# Side-chain replacements in a minibinder against a Kiloniella STAS domain-containing protein

The target was a STAS domain-containing protein from Kiloniella.

Target sequence: MKLEVSDQTATIELAPSLDIFVAEELLALFVDADNQSLDLNINAQGVEKASTACLQIIHSAAVSCIEADRAFQITEASDALVTAFKDLGLYSKITMRS

Starting binder sequence: MEELLALLRAMSRLLHFEEEHKELFKKELRDMAEKSSGEVRRKIEKILEELDKYPDNYTEVIKKAIEEIEN

Predicted complex (target, then binder):
Amino acid sequence: MKLEVSDQTATIELAPSLDIFVAEELLALFVDADNQSLDLNINAQGVEKASTACLQIIHSAAVSCIEADRAFQITEASDALVTAFKDLGLYSKITMRS
Amino acid sequence: MEELLALLRAMSRLLHFEEEHKELFKKELRDMAEKSSGEVRRKIEKILEELDKYPDNYTEVIKKAIEEIEN
Repeated sequence: MKLEVSDQTATIELAPSLDIFVAEELLALFVDADNQSLDLNINAQGVEKASTACLQIIHSAAVSCIEADRAFQITEASDALVTAFKDLGLYSKITMRS
Repeated sequence: MEELLALLRAMSRLLHFEEEHKELFKKELRDMAEKSSGEVRRKIEKILEELDKYPDNYTEVIKKAIEEIEN
């Protein structure tokens, strides 16, 4: 996964499997974007599996953006991924876009 | 042990550790302990005990646990 920066927005295209070992890489990318004070766009088109830890990290990044008055959105998330966020109680504060 | 360290490292660096994250983190640790035995299980059980003892200091408990596993 890479942090792609354009026009003050960091875009991350999520890997197909977001397991616990990917969690560390994902967090490092979010920390990098936060250090640059960037808006955050997360493209979830390819996501097939997601661990609870990765969903928590994504939710935490959304909270960080909100508290810093920066945009946060997840694009192209499947219904299954949206349901996973809801089942864990992590859907609040997350902006989903098609 | 690798899986435990990965979880601890990820959660130790969490930008915001909300109350819902605390409960989910503890659930993840409990689930991992149920699948583990021996030293790994014992370390997880110790971490859970410390988290309950220091509910406002999760990050510090996690960082200490990482140090103990790595050393």

All structures and binding effects were computed rather than measured, and may be mistaken.

## 1. L15H

When L15H was applied to the starting binder, the initial template, predicted binding stayed about level. Leu15, in the loop between helices 1 and 2, had rested against target Val31 and Ser64. His15 could not be placed reliably, leaving the result unexplained, and leucine was retained.

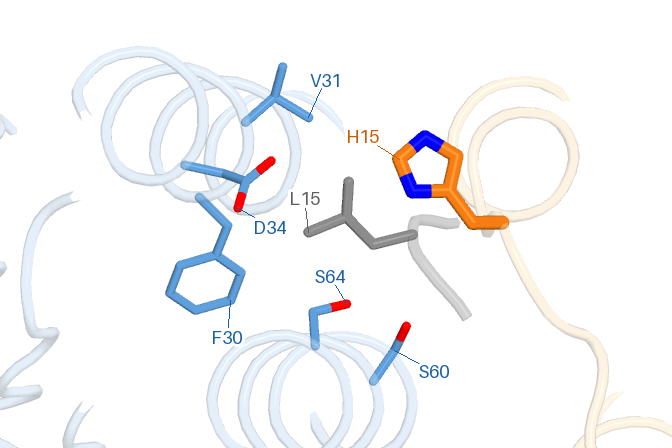
L15H near target Phe30, Val31, Asp34, Ser60 and Ser64, with the old side chain gray, the new one orange and target residues blue. Only one of the repeated predictions is pictured each time, with dashes for its possible hydrogen bonds; a bond that most other predictions lack is treated as absent in the text.

## 2. L24Y

Computed against the template, L24Y was unfavorable for binding. Leu24 in binder helix 2 had nestled among target Thr52, Gln56, Leu88 and Leu90, whereas the position of Tyr24 was uncertain. The ring may have been too bulky for this partly nonpolar site, and the design was dropped.

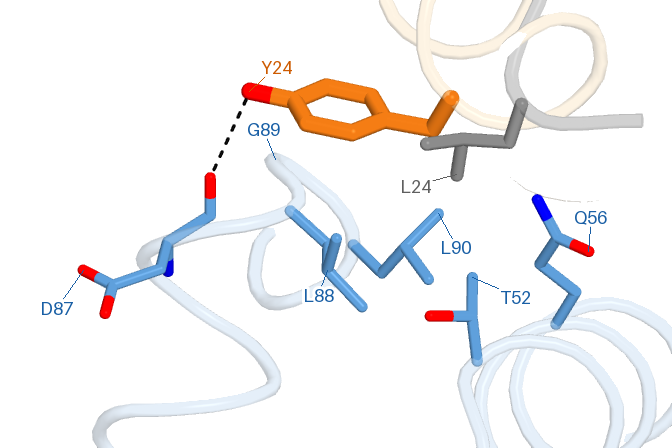
L24Y with target Thr52, Gln56, Leu88 and Leu90.

## 3. L7Y

The modelled interface after L7Y was plausibly more stable. In binder helix 1, Leu7 had touched only target Ile20. Tyr7 kept that contact, reached Ala53 and hydrogen-bonded to Gln56, suggesting that the site suited a ring with a polar tip.

Elsewhere, binder Glu3 met target Ile20, binder Met11 met target Gln56, and binder Arg13 formed a salt bridge with target Glu24. Binder Glu28 lost its hydrogen bond to the target Ala53 backbone. This design became the template.

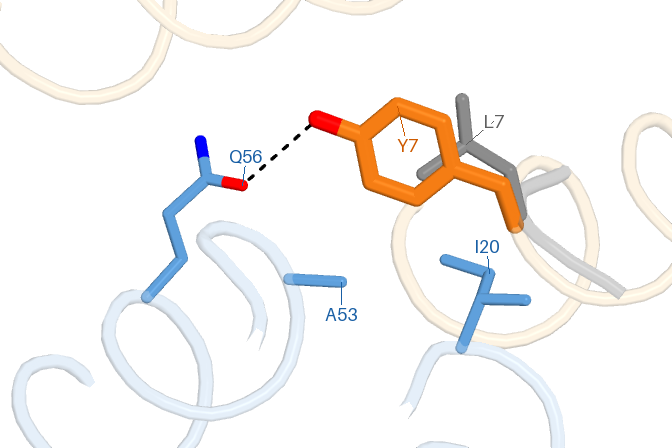
L7Y with target Ile20, Ala53 and Gln56.

## 4. A10V

Evaluation of A10V returned a predicted gain. Ala10 in binder helix 1 had only grazed target Ala23, Glu24, Leu27 and Ile57. The larger, branched valine settled against Ala23, Glu24 and Ile57, probably filling spare space. Although binder Arg9 lost contact with target Glu24, the replacement was carried forward.

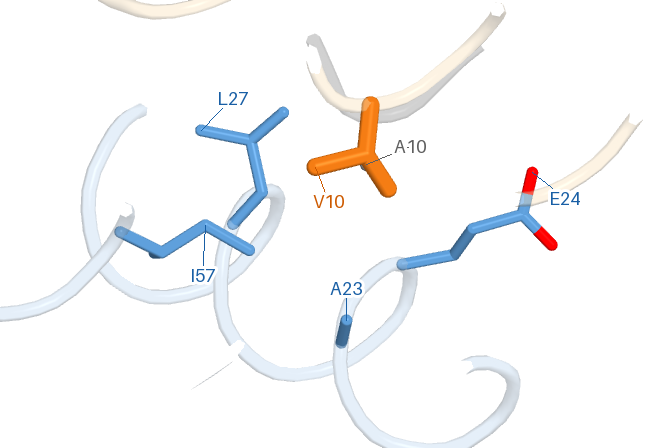
A10V with target Ala23, Glu24, Leu27 and Ile57.

## 5. E28D

Compared with the template, E28D produced looser predicted binding. Glu28 in binder helix 2 had hydrogen-bonded to target Thr52. Aspartate, equally charged but one carbon shorter, still touched Thr52 but apparently lacked the reach for that bond. Binder Glu18 also parted from target His59, and the template was unchanged.

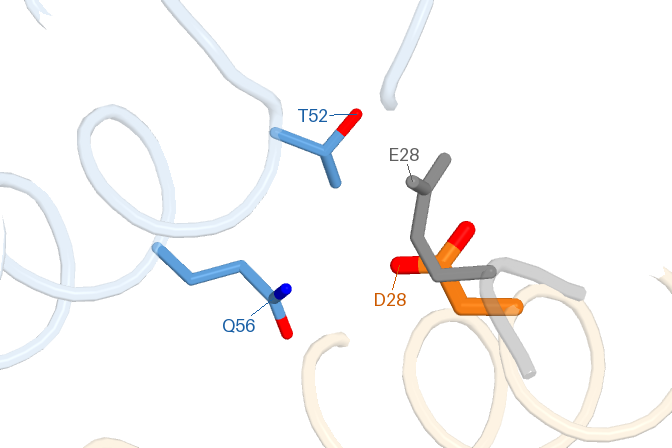
E28D with target Thr52 and Gln56.

## 6. L15Q

L15Q was expected to raise affinity. The binder loop residue exchanged contact with target Ser64 for Phe30, while keeping its contact with Val31 and its backbone hydrogen bond to Ser60. Neighboring binder Leu14 also gained contact with target Ser60. The benefit may have come from better seating of the loop, since glutamine added no hydrogen bond. The replacement joined the template.

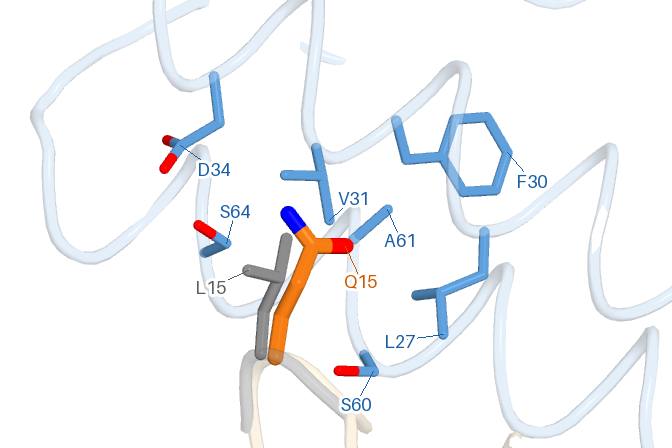
L15Q with target Phe30, Val31, Ser60 and Ser64.

## 7. E28K

When E28K was applied, predicted binding went down. Binder Glu28 had touched and hydrogen-bonded to target Thr52, but lysine, whose charged tip cannot accept a hydrogen bond, found no lasting partner. The salt bridge from binder Arg13 to target Glu24 also disappeared. Glutamate was kept.

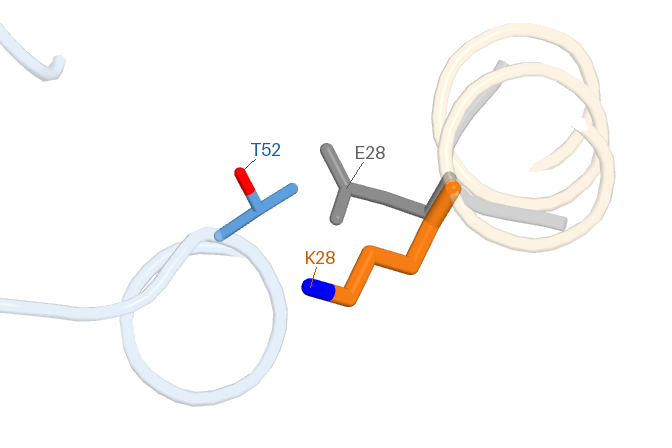
E28K with target Thr52.

## 8. Y7F

Against the template, the computed effect of Y7F was strongly negative for binding. Binder Phe7 still lay against target Ile20 and Ala53 but could not hydrogen-bond to Gln56. Because only a hydroxyl had been removed, that bond was probably central to tyrosine's advantage.

Other contacts shifted too. Binder Arg13 traded its salt bridge with target Glu24 for contact with Leu27, binder Glu18 left target His59 and Val63, and binder His16 gained a hydrogen bond to target Ser64. The design was discarded.

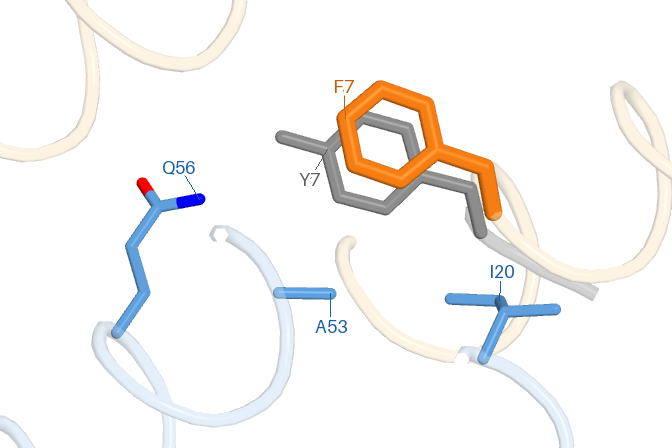
Y7F with target Ile20, Ala53 and Gln56.

## 9. F25R

The interface after F25R was predicted to be much less stable. Phe25 in binder helix 2 had merely brushed target Gln56, and Arg25 had no well-defined placement, so the contacts did not explain the large loss. Phenylalanine, which may have supported the binder's own fold, stayed.

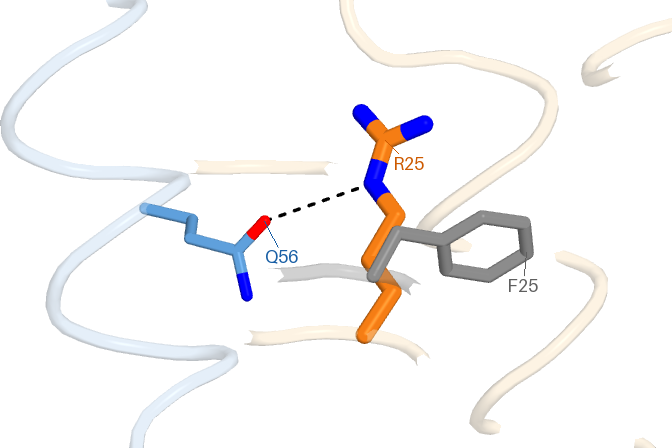
F25R with target Gln56.

## 10. H16P

Assessment of H16P gave a large predicted gain. In the binder loop, proline preserved histidine's backbone hydrogen bond to target Ser60 and its packing against Ser60, Val63 and Ser64, but no longer reached Glu67. Binder Arg13 gained contact with target Leu27, while binder Gln15 and Glu18 lost target Val31 and His59, respectively.

These contacts alone did not account for the gain. Proline restricts the backbone and may have held the loop in its binding shape. This design became the template.

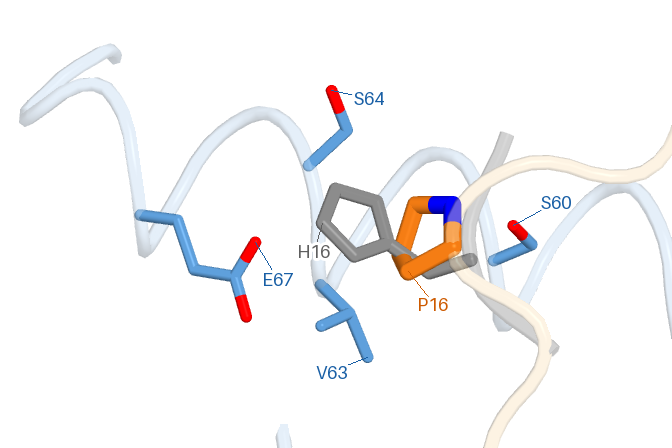
H16P with target Ser60, Val63, Ser64 and Glu67.

## 11. L24V

Relative to the template, L24V gave looser modelled binding. The shorter binder side chain still touched target Gln56, Leu88 and Leu90 but lost Thr52, probably underfilling the site. New salt bridges from binder Glu18 and Glu20 to target Lys93 did not compensate, and leucine was retained.

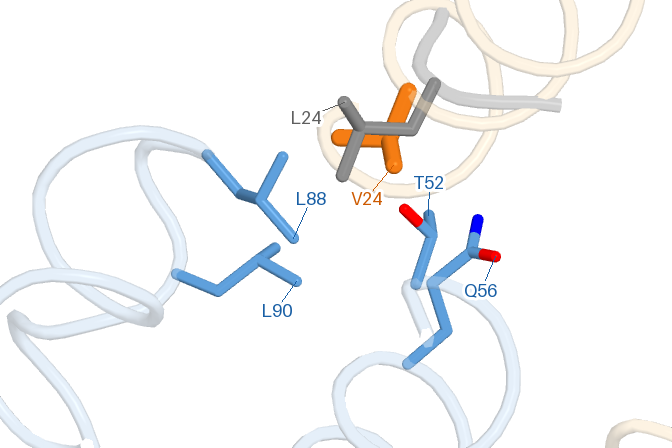
L24V with target Thr52, Gln56, Leu88 and Leu90.

## 12. A6K

A6K was expected to leave affinity essentially intact. Like alanine, lysine at this position in binder helix 1 lay against target Phe21, and its charge found no partner. Binder Arg9 regained contact with target Glu24 without evident benefit. The replacement was not adopted.

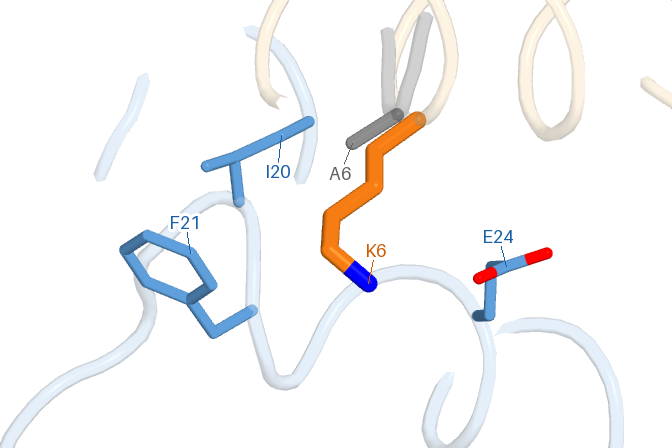
A6K with target Ile20, Phe21 and Glu24.

## 13. H21D

With H21D applied, predicted binding fell sharply. Asp21 in binder helix 2 kept the backbone hydrogen bond to target Gln56 and a hydrogen bond to His59, but lost histidine's packing against Gln56, His59 and Ser60. Hydrogen bonding alone apparently could not substitute for the ring. Binder Glu18 regained contact with target His59, but the design was dropped.

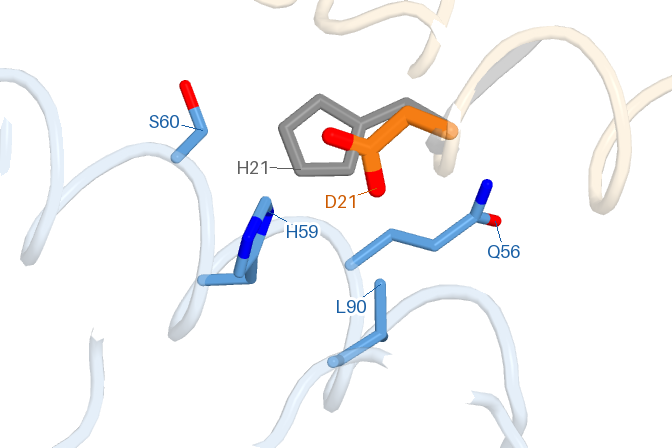
H21D with target Gln56, His59, Ser60 and Leu90.

## 14. L24W

Computed against the template, L24W was strongly unfavorable for binding. Binder Trp24 kept contact with target Thr52 and Leu88 and added a hydrogen bond to the Leu88 backbone, but lost Gln56 and Leu90. Together with the tyrosine and valine designs, this suggested a site closely matched to leucine, which stayed.

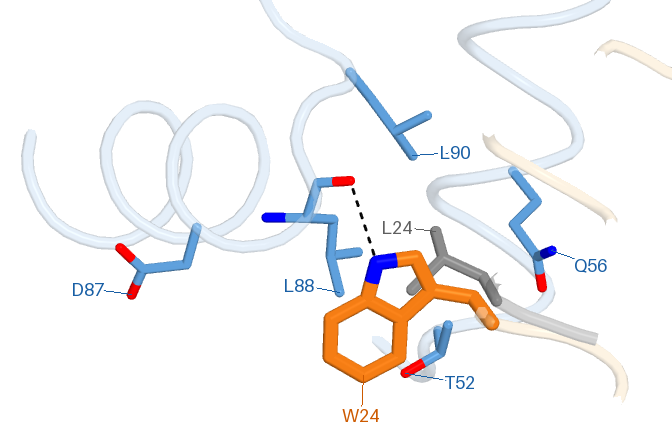
L24W with target Thr52, Gln56, Asp87, Leu88 and Leu90.

## 15. E28K

The modelled interface after E28K, now on the template containing Pro16, was plausibly less stable. Binder Lys28 again gave up target Thr52 without finding another steady contact. Nothing was lost elsewhere this time, which pointed more directly to the value of glutamate's local interactions. The template was unchanged.

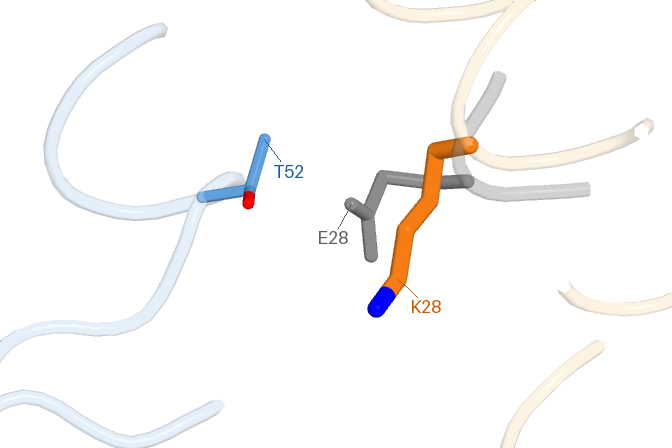
E28K with target Thr52.

## 16. R13F

Evaluation of R13F returned a large predicted loss. Phe13 in binder helix 1 maintained contact with target Leu27 but, being uncharged, forfeited the salt bridge to Glu24.

The adjacent binder loop also seemed to loosen: Leu14 left target Ile57 and Ser60, and Gln15 lost its backbone hydrogen bond to target Ser60. Binder Glu3 gained contact with target Ile20, and binder His21 gained a hydrogen bond to target Gln56 and contact with Leu90, but these did not offset the losses. Arginine was kept.

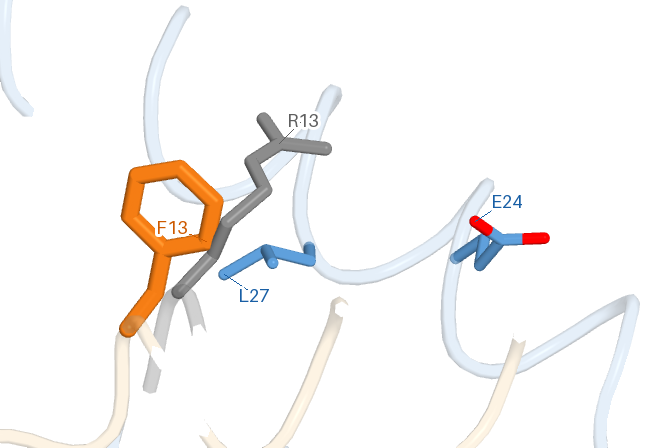
R13F with target Glu24 and Leu27.

## 17. Y7W

Compared with the template, Y7W produced looser predicted binding. Binder Trp7 touched target Ile20 but lost Ala53 and the hydrogen bond to Gln56. The larger ring may have shifted the binder, whose Ala6, Met11 and Leu24 lost target Phe21, Gln56 and Thr52, respectively, while its Val10 gained target Ile20. Tyrosine was retained.

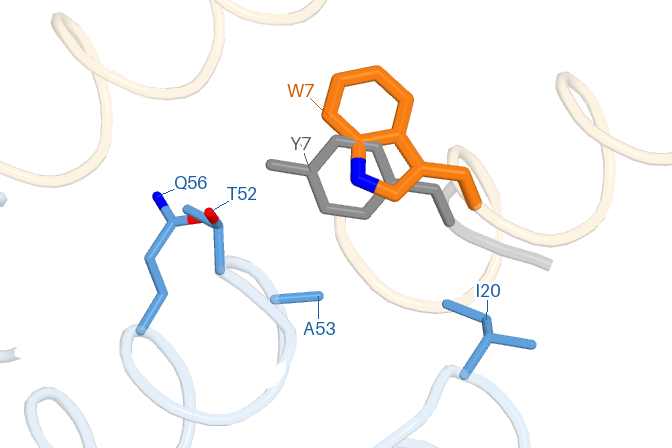
Y7W with target Ile20, Thr52, Ala53 and Gln56.

## Final design and target preferences

The best design carried L7Y/A10V/L15Q/H16P. It was predicted to bind far better than the starting binder, and its interface was modelled with confidence.

Final binder sequence: MEELLAYLRVMSRLQPFEEEHKELFKKELRDMAEKSSGEVRRKIEKILEELDKYPDNYTEVIKKAIEEIEN

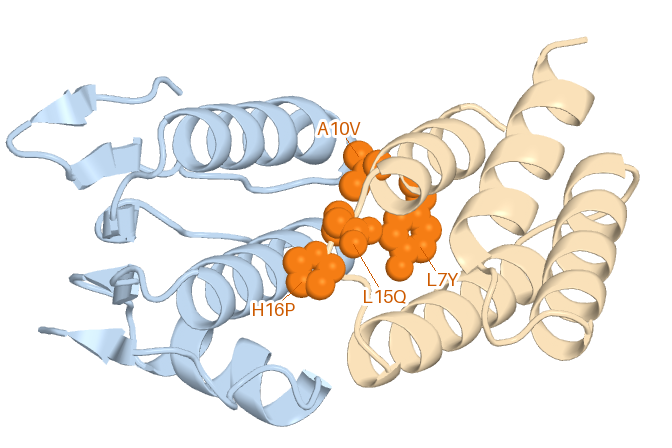
The final complex, with the target pale blue, the binder pale orange and the side chains of L7Y/A10V/L15Q/H16P as orange spheres.

On binder helix 1, the predictions favored tyrosine at position 7, with its ring against target Ile20 and Ala53 and its hydroxyl bonded to Gln56. They also favored a compact nonpolar valine at position 10, against target Ala23, Glu24 and Ile57, and a positively charged arginine at position 13, paired with target Glu24. Position 6 tolerated lysine.

In the binder loop, Gln15 and a rigid Pro16 were preferred, both bonding through the backbone to target Ser60. On binder helix 2, the predictions favored the His21 ring against target Gln56, His59 and Ser60, a medium-sized Leu24 spanning target Thr52, Gln56, Leu88 and Leu90, and Glu28, long enough to hydrogen-bond to target Thr52.

The predictions argued against removing the hydroxyl or enlarging the ring at binder position 7, trading the charge at 13 for a ring, replacing the rings at 21 or 25 with charged side chains, resizing Leu24, and shortening Glu28 or reversing its charge.